Single edits in a nanobody directed at the JetD C-terminal domain

The target is a Haemophilus Wadjet protein JetD C-terminal domain-containing protein, possibly one domain of it: MLGAGYGWQALAEAKWLNQCEIYYWGNLDTHGFAILDRLRRHFPHTISFLMDEETLLNYPYFWSKESKPKIENLTLLTEDELQLYLALQYHQFGKNVRLEQEFIPFSVVKSAIEKMTNSKNQEKK

The starting binder is a 115-residue nanobody: EVQLVESGGGLVQAGESLRLSCAASGSTSNIVLMGWYRQPPGKQREGVAAIFRNGRLLYAESVKGRFAISKANAKNTVYLQMNSLRPEDTAVYYCKVDTRRADYWGQGTQVTVSS

The predicted pose of the binder on its target:
């Protein structure tokens, strides 16, 4: 799954990361949610951001197609994350629709990060 | 464990309708979503329609307005009404049930739409 170099770096970071707030931002596609699920196996406190239905629907012009979408059952997603993952699998927004994280404007990403660091109580639960 | 019993399917002409049903039994309290995938000849399985436990409906864009999914309360049975069928709807249709721990698949039923 991980290469030797990546595997070593992940192990080194695992001990340190248990003491940190962890935020995850990936592609809005089935692979992005599979990565989130796997990350939560090691860091259950991980919080996703900009991976919600509102974000997807705000940027329809930048939608593209995901090759070889995941169909596996993911057990560590929140209710909202799971609903979006399943909606992607069922093509509710079109066949294999994805929004790659690079198409979200940097100002939006910066604002989201600032809001998370300022809105501690809701995100720490 | 969840057990699935599917029924429906068959051969119809374009423009006609079919109704599929799928009953789930066993450990059904953890079901999050019930629905159907289909596998057209020579293609990958694709989601068709589903209903969440909270009542939210999912439809593939290609079937919106033609297919309707519904659920019989307390029976854990989901129905797929397929109207205005087209030859491209020809596929094996699989019932799928998602739980928080695993998914479960029916054995599939053939739907063939002739022109």
């Amino acid at each position: 799954m991980l290469g030797a170099g990546y595997g070593w770096q992940a192990l080194a970071e695992a001990k340190w990361l248990n003491q940190c707030e962890i935020y995850y931002w990936g592609n809005l596609d089935t692979h992005g949610f599979a990565i989130l699920d796997r990350l939560r196996r090691h860091f259950p406190h991980t919080i996703s951001f900009l991976m919600d239905e509102e974000t997807l629907l705000n940027y329809p012009y930048f939608w593209s197609k995901e090759s070889k979408p995941k169909i596996e059952n993911l057990t560590l997603l929140t209710e909202d994350e799971l609903q979006l993952y399943l909606a992607l699998q069922y093509h509710q927004f079109g066949k294999n629709v994805r929004l790659e994280q690079e198409f979200i404007p940097f100002s939006v990403v910066k604002s989201a990060i600032e809001k998370m660091t300022n809105s501690k109580n809701q995100e720490k639960k | 464990e969840v057990q699935l019993v599917e029924s429906g399917g068959g051969l119809v002409q374009a423009g006609e309708s079919l109704r599929l049903s799928c009953a789930a039994s066993g450990s059904t309290s953890n079901i999050v979503l019930m629905g159907w995938y289909r596998q057209p000849p020579g293609k990958q399985r694709e989601g068709v329609a589903a209903i969440f436990r909270n009542g939210r409906l999912l439809y593939a864009e290609s079937v919106k307005g033609r297919f309707a999914i519904s659920k019989a309360n307390a029976k854990n049975t989901v129905y797929l009404q397929m109207n205005s069928l087209r030859p491209e709807d020809t596929a094996v249709y699989y019932c799928k049930v998602d739980t928080r721990r695993a998914d479960y698949w029916g054995q599939g039923t053939q739907v063939t739409v002739s022109s």

The site centers on a target helix bearing L82, Q83, L86, A87 and Y90, flanked by loops that carry N73 and L77 on one side and H91 and Q92 on the other. The binder's CDR1 and CDR2 lie against the helix, CDR3 reaches the N73 loop, and binder R56 forms a salt bridge with target E53. Numbering is sequential along each chain and follows no antibody scheme.

All structures and outcomes are computed rather than measured. Each mutant is made from, and compared with, the best design so far, called the parent.

(1) F52->L. In CDR2, binder F52 rests against target Q83 and L86. The binder bearing this edit is predicted to hold the target less well than the parent, and the edit is dropped. No reliable placement emerges for the mutant. Leucine remains hydrophobic, but may lack the broad face that phenylalanine lays on the helix.

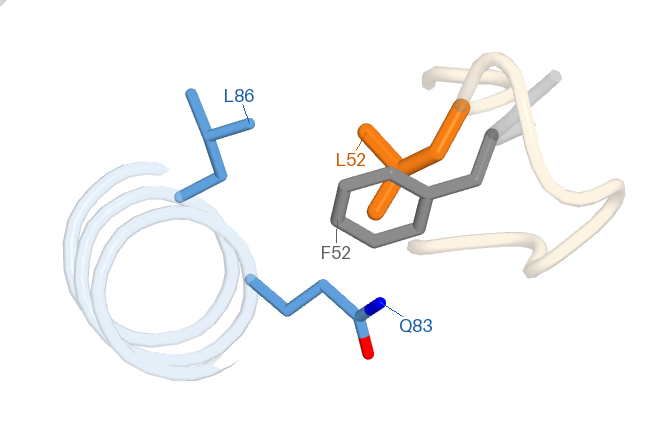
F52->L beside target Q83 and L86, with the old side chain in gray, the new in orange and target residues in blue. Each close-up shows one of several predicted models, with close polar atoms joined by dashes; the description keeps to bonds found in a majority of the models.

(2) R101->S. Binder R101, in CDR3, only grazes target N73 and T75. Its replacement tends to leave predicted binding alone, and the parent is retained. Serine makes the same marginal contacts, suggesting that arginine's length and charge contribute little here.

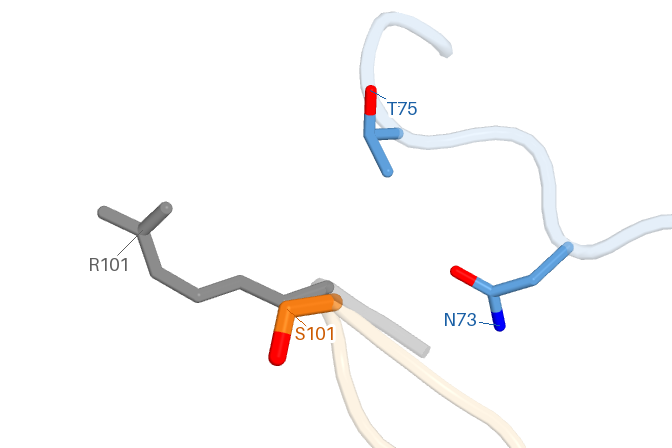
R101->S near target N73 and T75.

(3) D98->F. Binder D98, also in CDR3, sits in light contact with target N73, L86 and Y90. Phenylalanine here is a large setback for predicted binding and is discarded. The mutant has no dependable bound arrangement. Despite the hydrophobic neighbors, there may be too little room for a ring.

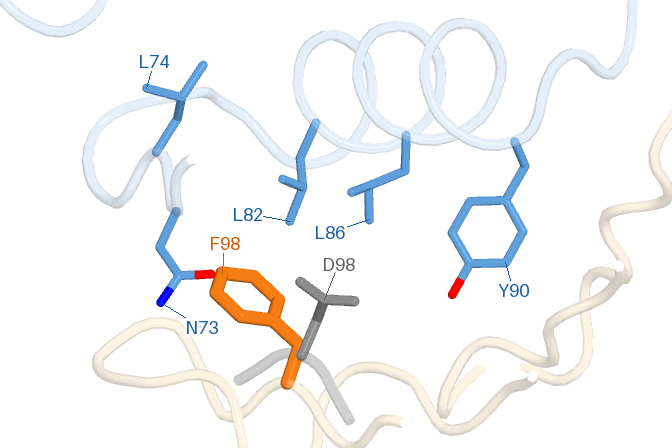
D98->F among target N73, L74, L82, L86 and Y90.

(4) A50->G. The methyl group of binder A50, in CDR2, lies against target Y90. The computed consequence of removing it is a large gain in complex formation, and this mutant becomes the parent. G50 has only faint contact with Y90, so added packing at this position does not explain the gain. The vacated space may let the tyrosine settle closer to the binder.

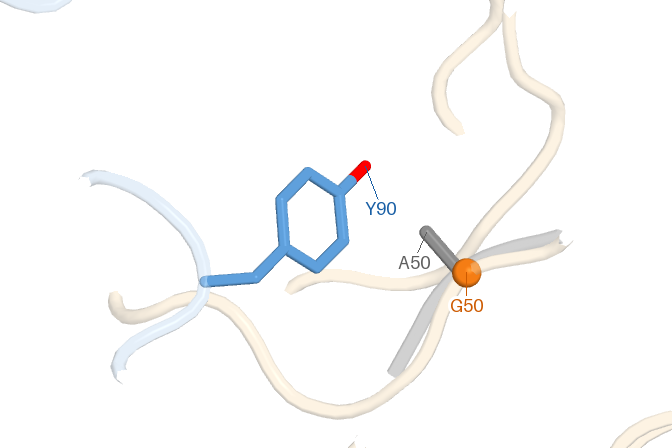
A50->G next to target Y90.

(5) D98->S. This edit shortens the CDR3 aspartate that skirts target N73, L86 and Y90. When it is introduced, predicted binding is weakened, and the parent stands. S98 keeps no consistent contact, and binder V32 loses its packing on target L82. Binder E46 gains packing on target H91, and binder G47 and D103 gain hydrogen bonds to target Q89 and N73, respectively, but these evidently do not compensate. Serine may be too short to fill the position.

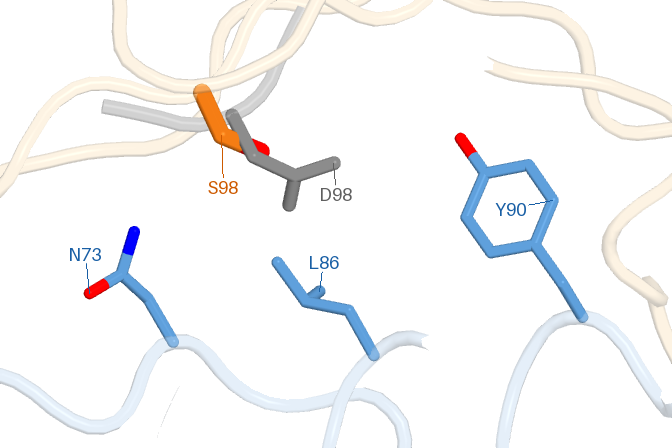
D98->S with target N73, L86 and Y90.

(6) L58->M. In CDR2, binder L58 nestles against target A87, Y90 and Q92. The change to methionine sharply decreases predicted affinity and is not kept. M58 retains those neighbors and adds target L86, while binder R53 gains a salt bridge to target E79. However, binder Y59 loses its backbone hydrogen bond to target Q92, and binder E61 leaves target G94. The longer side chain may pry the adjoining binder segment away from this loop.

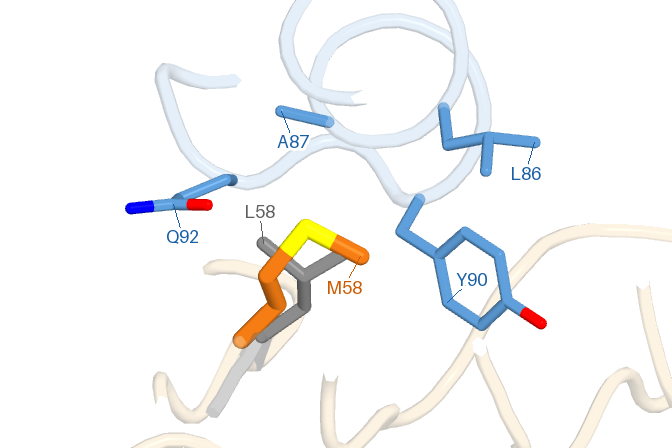
L58->M amid target L86, A87, Y90 and Q92.

(7) V32->L. Binder V32, in CDR1, makes a hydrophobic contact with target L82. The leucine mutant is predicted to bind less well than the parent and is set aside. Although larger, L32 scarcely reaches L82. Binder E46 and G47 pick up contacts with target H91 and Q89, yet the compact valine seems the better fit at this end of the helix.

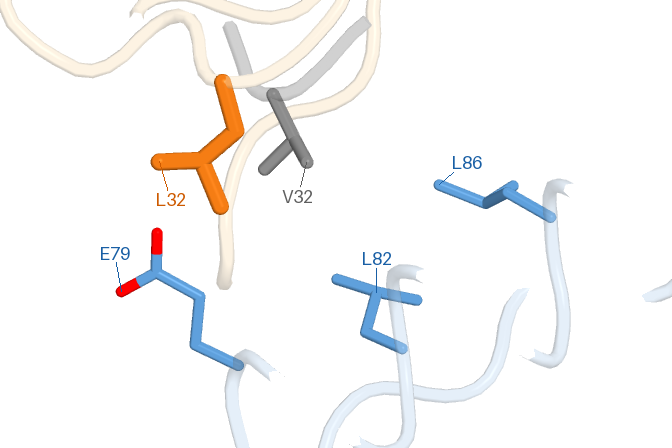
V32->L near target E79, L82 and L86.

(8) F52->I. Consider isoleucine in place of the CDR2 ring that covers target Q83 and L86. It tends to worsen predicted binding, so F52 stays. I52 still meets both residues, and binder D98 gains a hydrogen bond to target N73, but binder L58 loses its packing on target Q92. As with leucine, an aliphatic side chain appears to be an imperfect substitute for the flat ring.

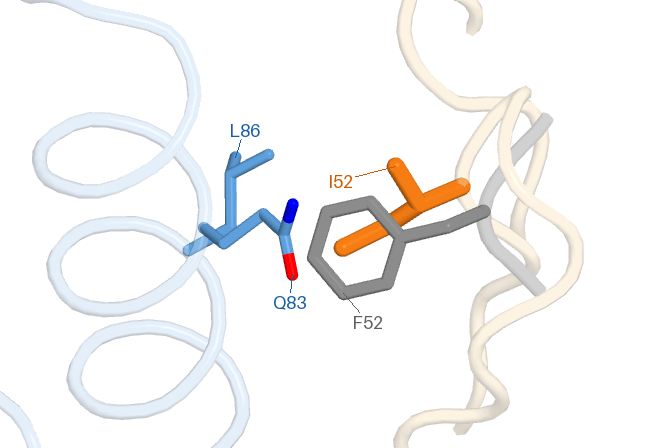
F52->I against target Q83 and L86.

(9) F52->G. This edit removes the binder side chain lying on target Q83 and L86 altogether. It is a severe setback for modelled binding and is not carried forward. The mutant cannot be placed on the target with confidence. Glycine presumably leaves this patch of helix uncovered and may also loosen CDR2.

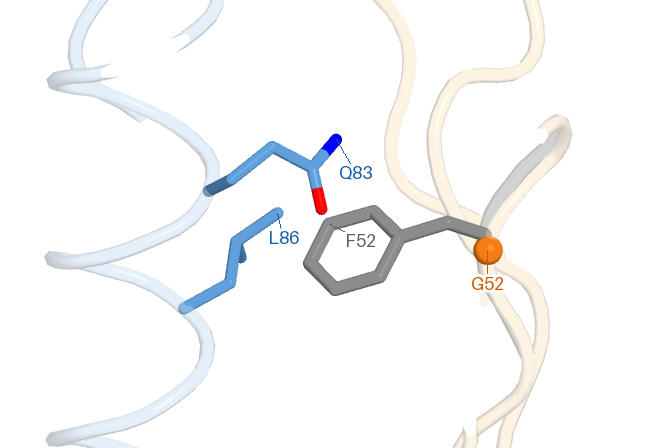
F52->G with target Q83 and L86.

(10) G50->E. In the parent, binder G50 just brushes target Y90. With glutamate there, the predicted result is a large loss in complex formation, and glycine is retained. No trustworthy complex is obtained. A position that favors glycine over alanine probably has no room for glutamate, whose charge would also be costly to bury against a largely nonpolar surface.

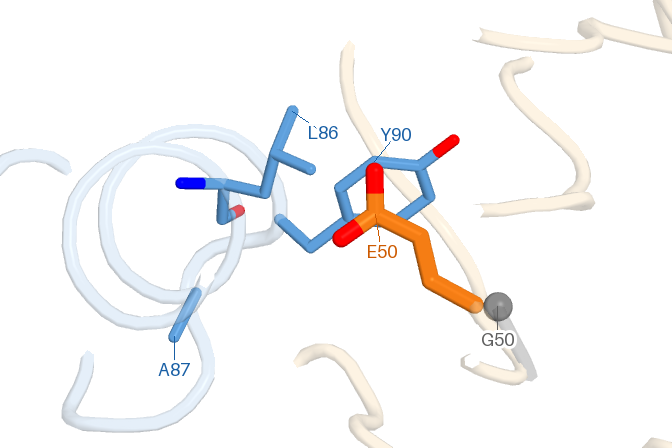
G50->E laid onto the parent's pose, with target L86, A87 and Y90.

(11) Y59->Q. Binder Y59, in CDR2, hydrogen-bonds through its backbone to target Q92. When glutamine is introduced, predicted binding is improved, and the mutant becomes the parent, now carrying G50 and Q59. The backbone bond persists, as is reasonable for an interaction that needs no particular side chain. The contacts do not explain the improvement.

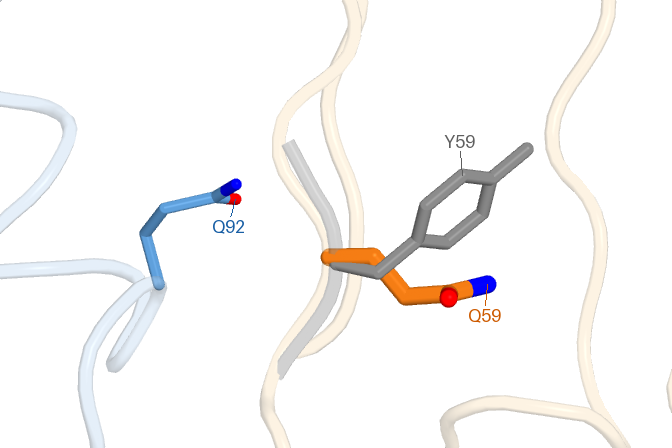
Y59->Q beside target Q92.

(12) L58->Y. In the current parent, binder L58 is seated on target L86, A87 and Y90. The change to tyrosine greatly decreases computed affinity, and leucine stays. The mutant finds no well-defined position on the target. Together with the methionine result, this suggests a snug space that suits leucine and accepts neither extra length nor a ring.

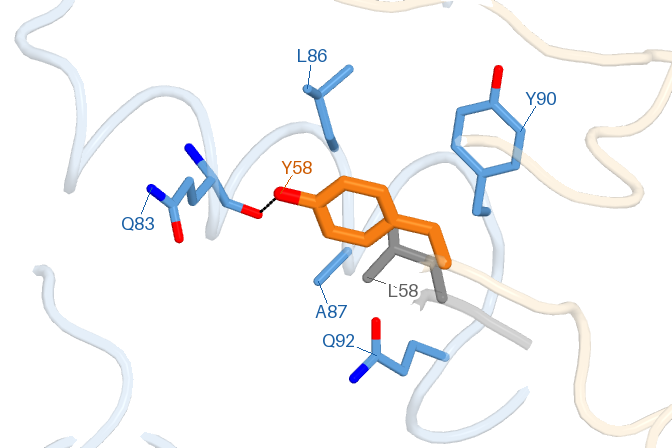
L58->Y among target Q83, L86, A87, Y90 and Q92.

(13) D98->N. Here the binder aspartate bordering target N73, L86 and Y90 becomes its neutral amide. The mutant is predicted to bind about as well as the parent, which is retained. N98 leans on L86, and the backbone hydrogen bond to N73 passes from binder A102 to binder R101. Given the phenylalanine and serine results, size and shape seem to matter more here than charge.

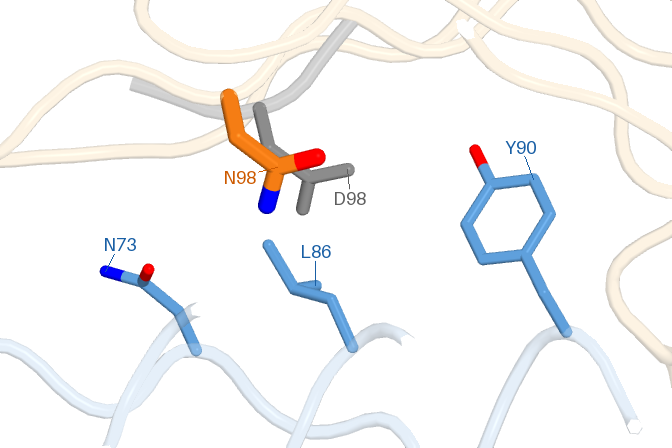
D98->N with target N73, L86 and Y90.

(14) R100->Y. In CDR3, binder R100 hydrogen-bonds to the backbone of target L77, forms a salt bridge with target E79 and lies along target L82. Tyrosine in its place tends to worsen predicted binding and is not adopted. Y100 keeps only the L82 packing, and binder A102 loses its backbone bond to target N73. The ring apparently replaces arginine's hydrocarbon stem but not its charged, hydrogen-bonding tip.

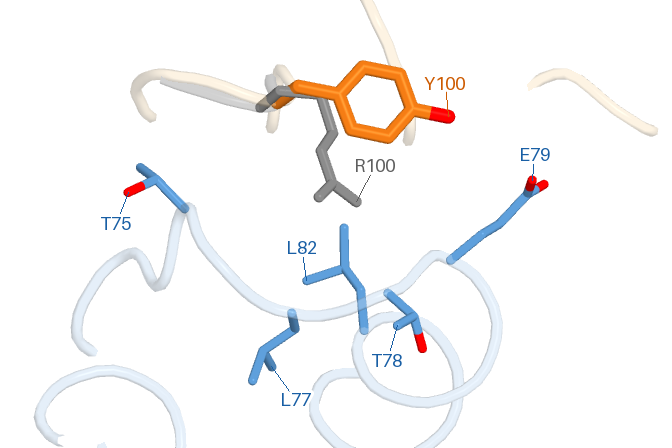
R100->Y near target T75, L77, T78, E79 and L82.

(15) R100->T. A short polar residue now replaces the binder arginine that spans target L77, E79 and L82. This is a setback for predicted binding, and R100 stays. T100 merely skims target T75, and the bond between binder A102 and target N73 is again lost. Both substitutions suggest that arginine's reach and charge help to hold CDR3 in place.

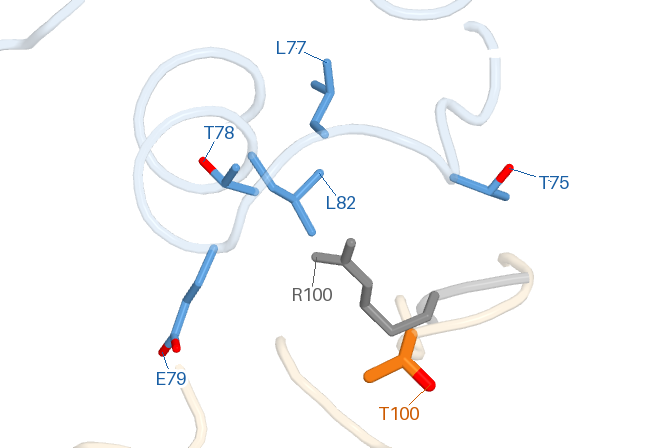
R100->T near target T75, L77, T78, E79 and L82.

(16) F52->T. Threonine replaces the binder ring resting on target Q83 and L86. The computed effect is a large loss in complex formation, and the edit is dropped. T52 contacts Q83 but not L86, and binder R56 loses its hydrogen bond to Q83. New polar links from binder R53, K96 and D98 to target E79, I71 and N73, respectively, do not offset this. Across the series, the small replacements fare worst, consistent with a need to cover L86.

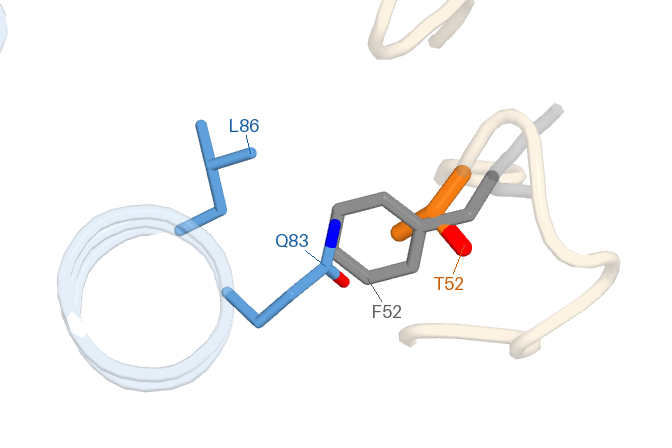
F52->T with target Q83 and L86.

(17) L33->I. Binder L33, in CDR1, presses against target L86 and Y90. When isoleucine is introduced, predicted binding is improved, and the edit is kept. I33 has the same partners, while hydrogen bonds appear from binder K96 to the backbone of target I71 and from binder D98 to target N73. The altered branching may seat neighboring CDR3 better. Those bonds also appear with F52->T, however, so they alone do not ensure a gain.

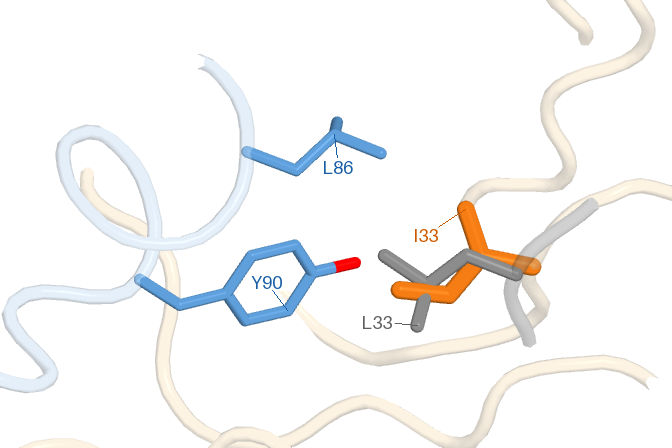
L33->I against target L86 and Y90.

The best design combines L33->I/A50->G/Y59->Q and is predicted, with a confidently modelled interface, to bind far better than the starting nanobody: EVQLVESGGGLVQAGESLRLSCAASGSTSNIVIMGWYRQPPGKQREGVAGIFRNGRLLQAESVKGRFAISKANAKNTVYLQMNSLRPEDTAVYYCKVDTRRADYWGQGTQVTVSS

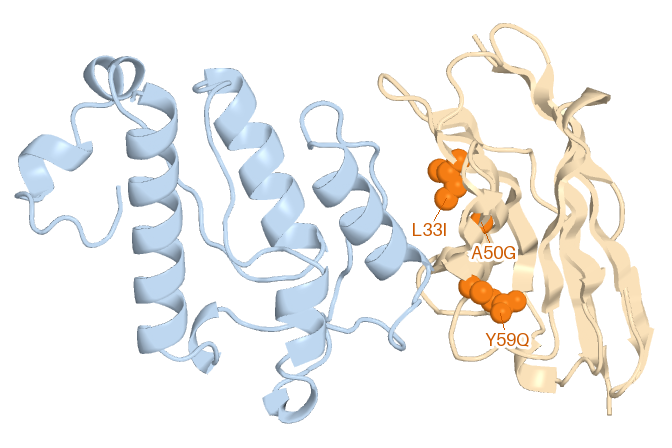
The final complex, with the target in pale blue, the binder in pale orange and the side chains that differ from the start as orange spheres.

The predictions favor a closely fitted hydrophobic surface over the target's L82 to Y90 helix. On the binder, this means an aromatic ring at 52 covering target Q83 and L86, leucine at 58, isoleucine at 33 and compact valine at 32. Glycine is preferred at 50, where target Y90 appears to need room.

Around this core, the predictions favor polar anchors. Binder R100 reaches the target L77 backbone, while position 98, beside target N73, suits aspartate or asparagine. Binder residues 59 to 61 form backbone bonds with target Y90 to Q92, with glutamine preferred to tyrosine at 59. The salt bridge from binder R56 to target E53 and the framework packing on target I71 also feature in the final model, but are untested by edits. Binder position 101 tolerates serine.

The changes to avoid are added bulk at binder positions 32, 50, 58 and 98, shortening at 98, and loss of the ring at 52 or the arginine at 100. For this target, the predictions favor a good fit over added contacts, since several mutants gain interactions yet fare worse.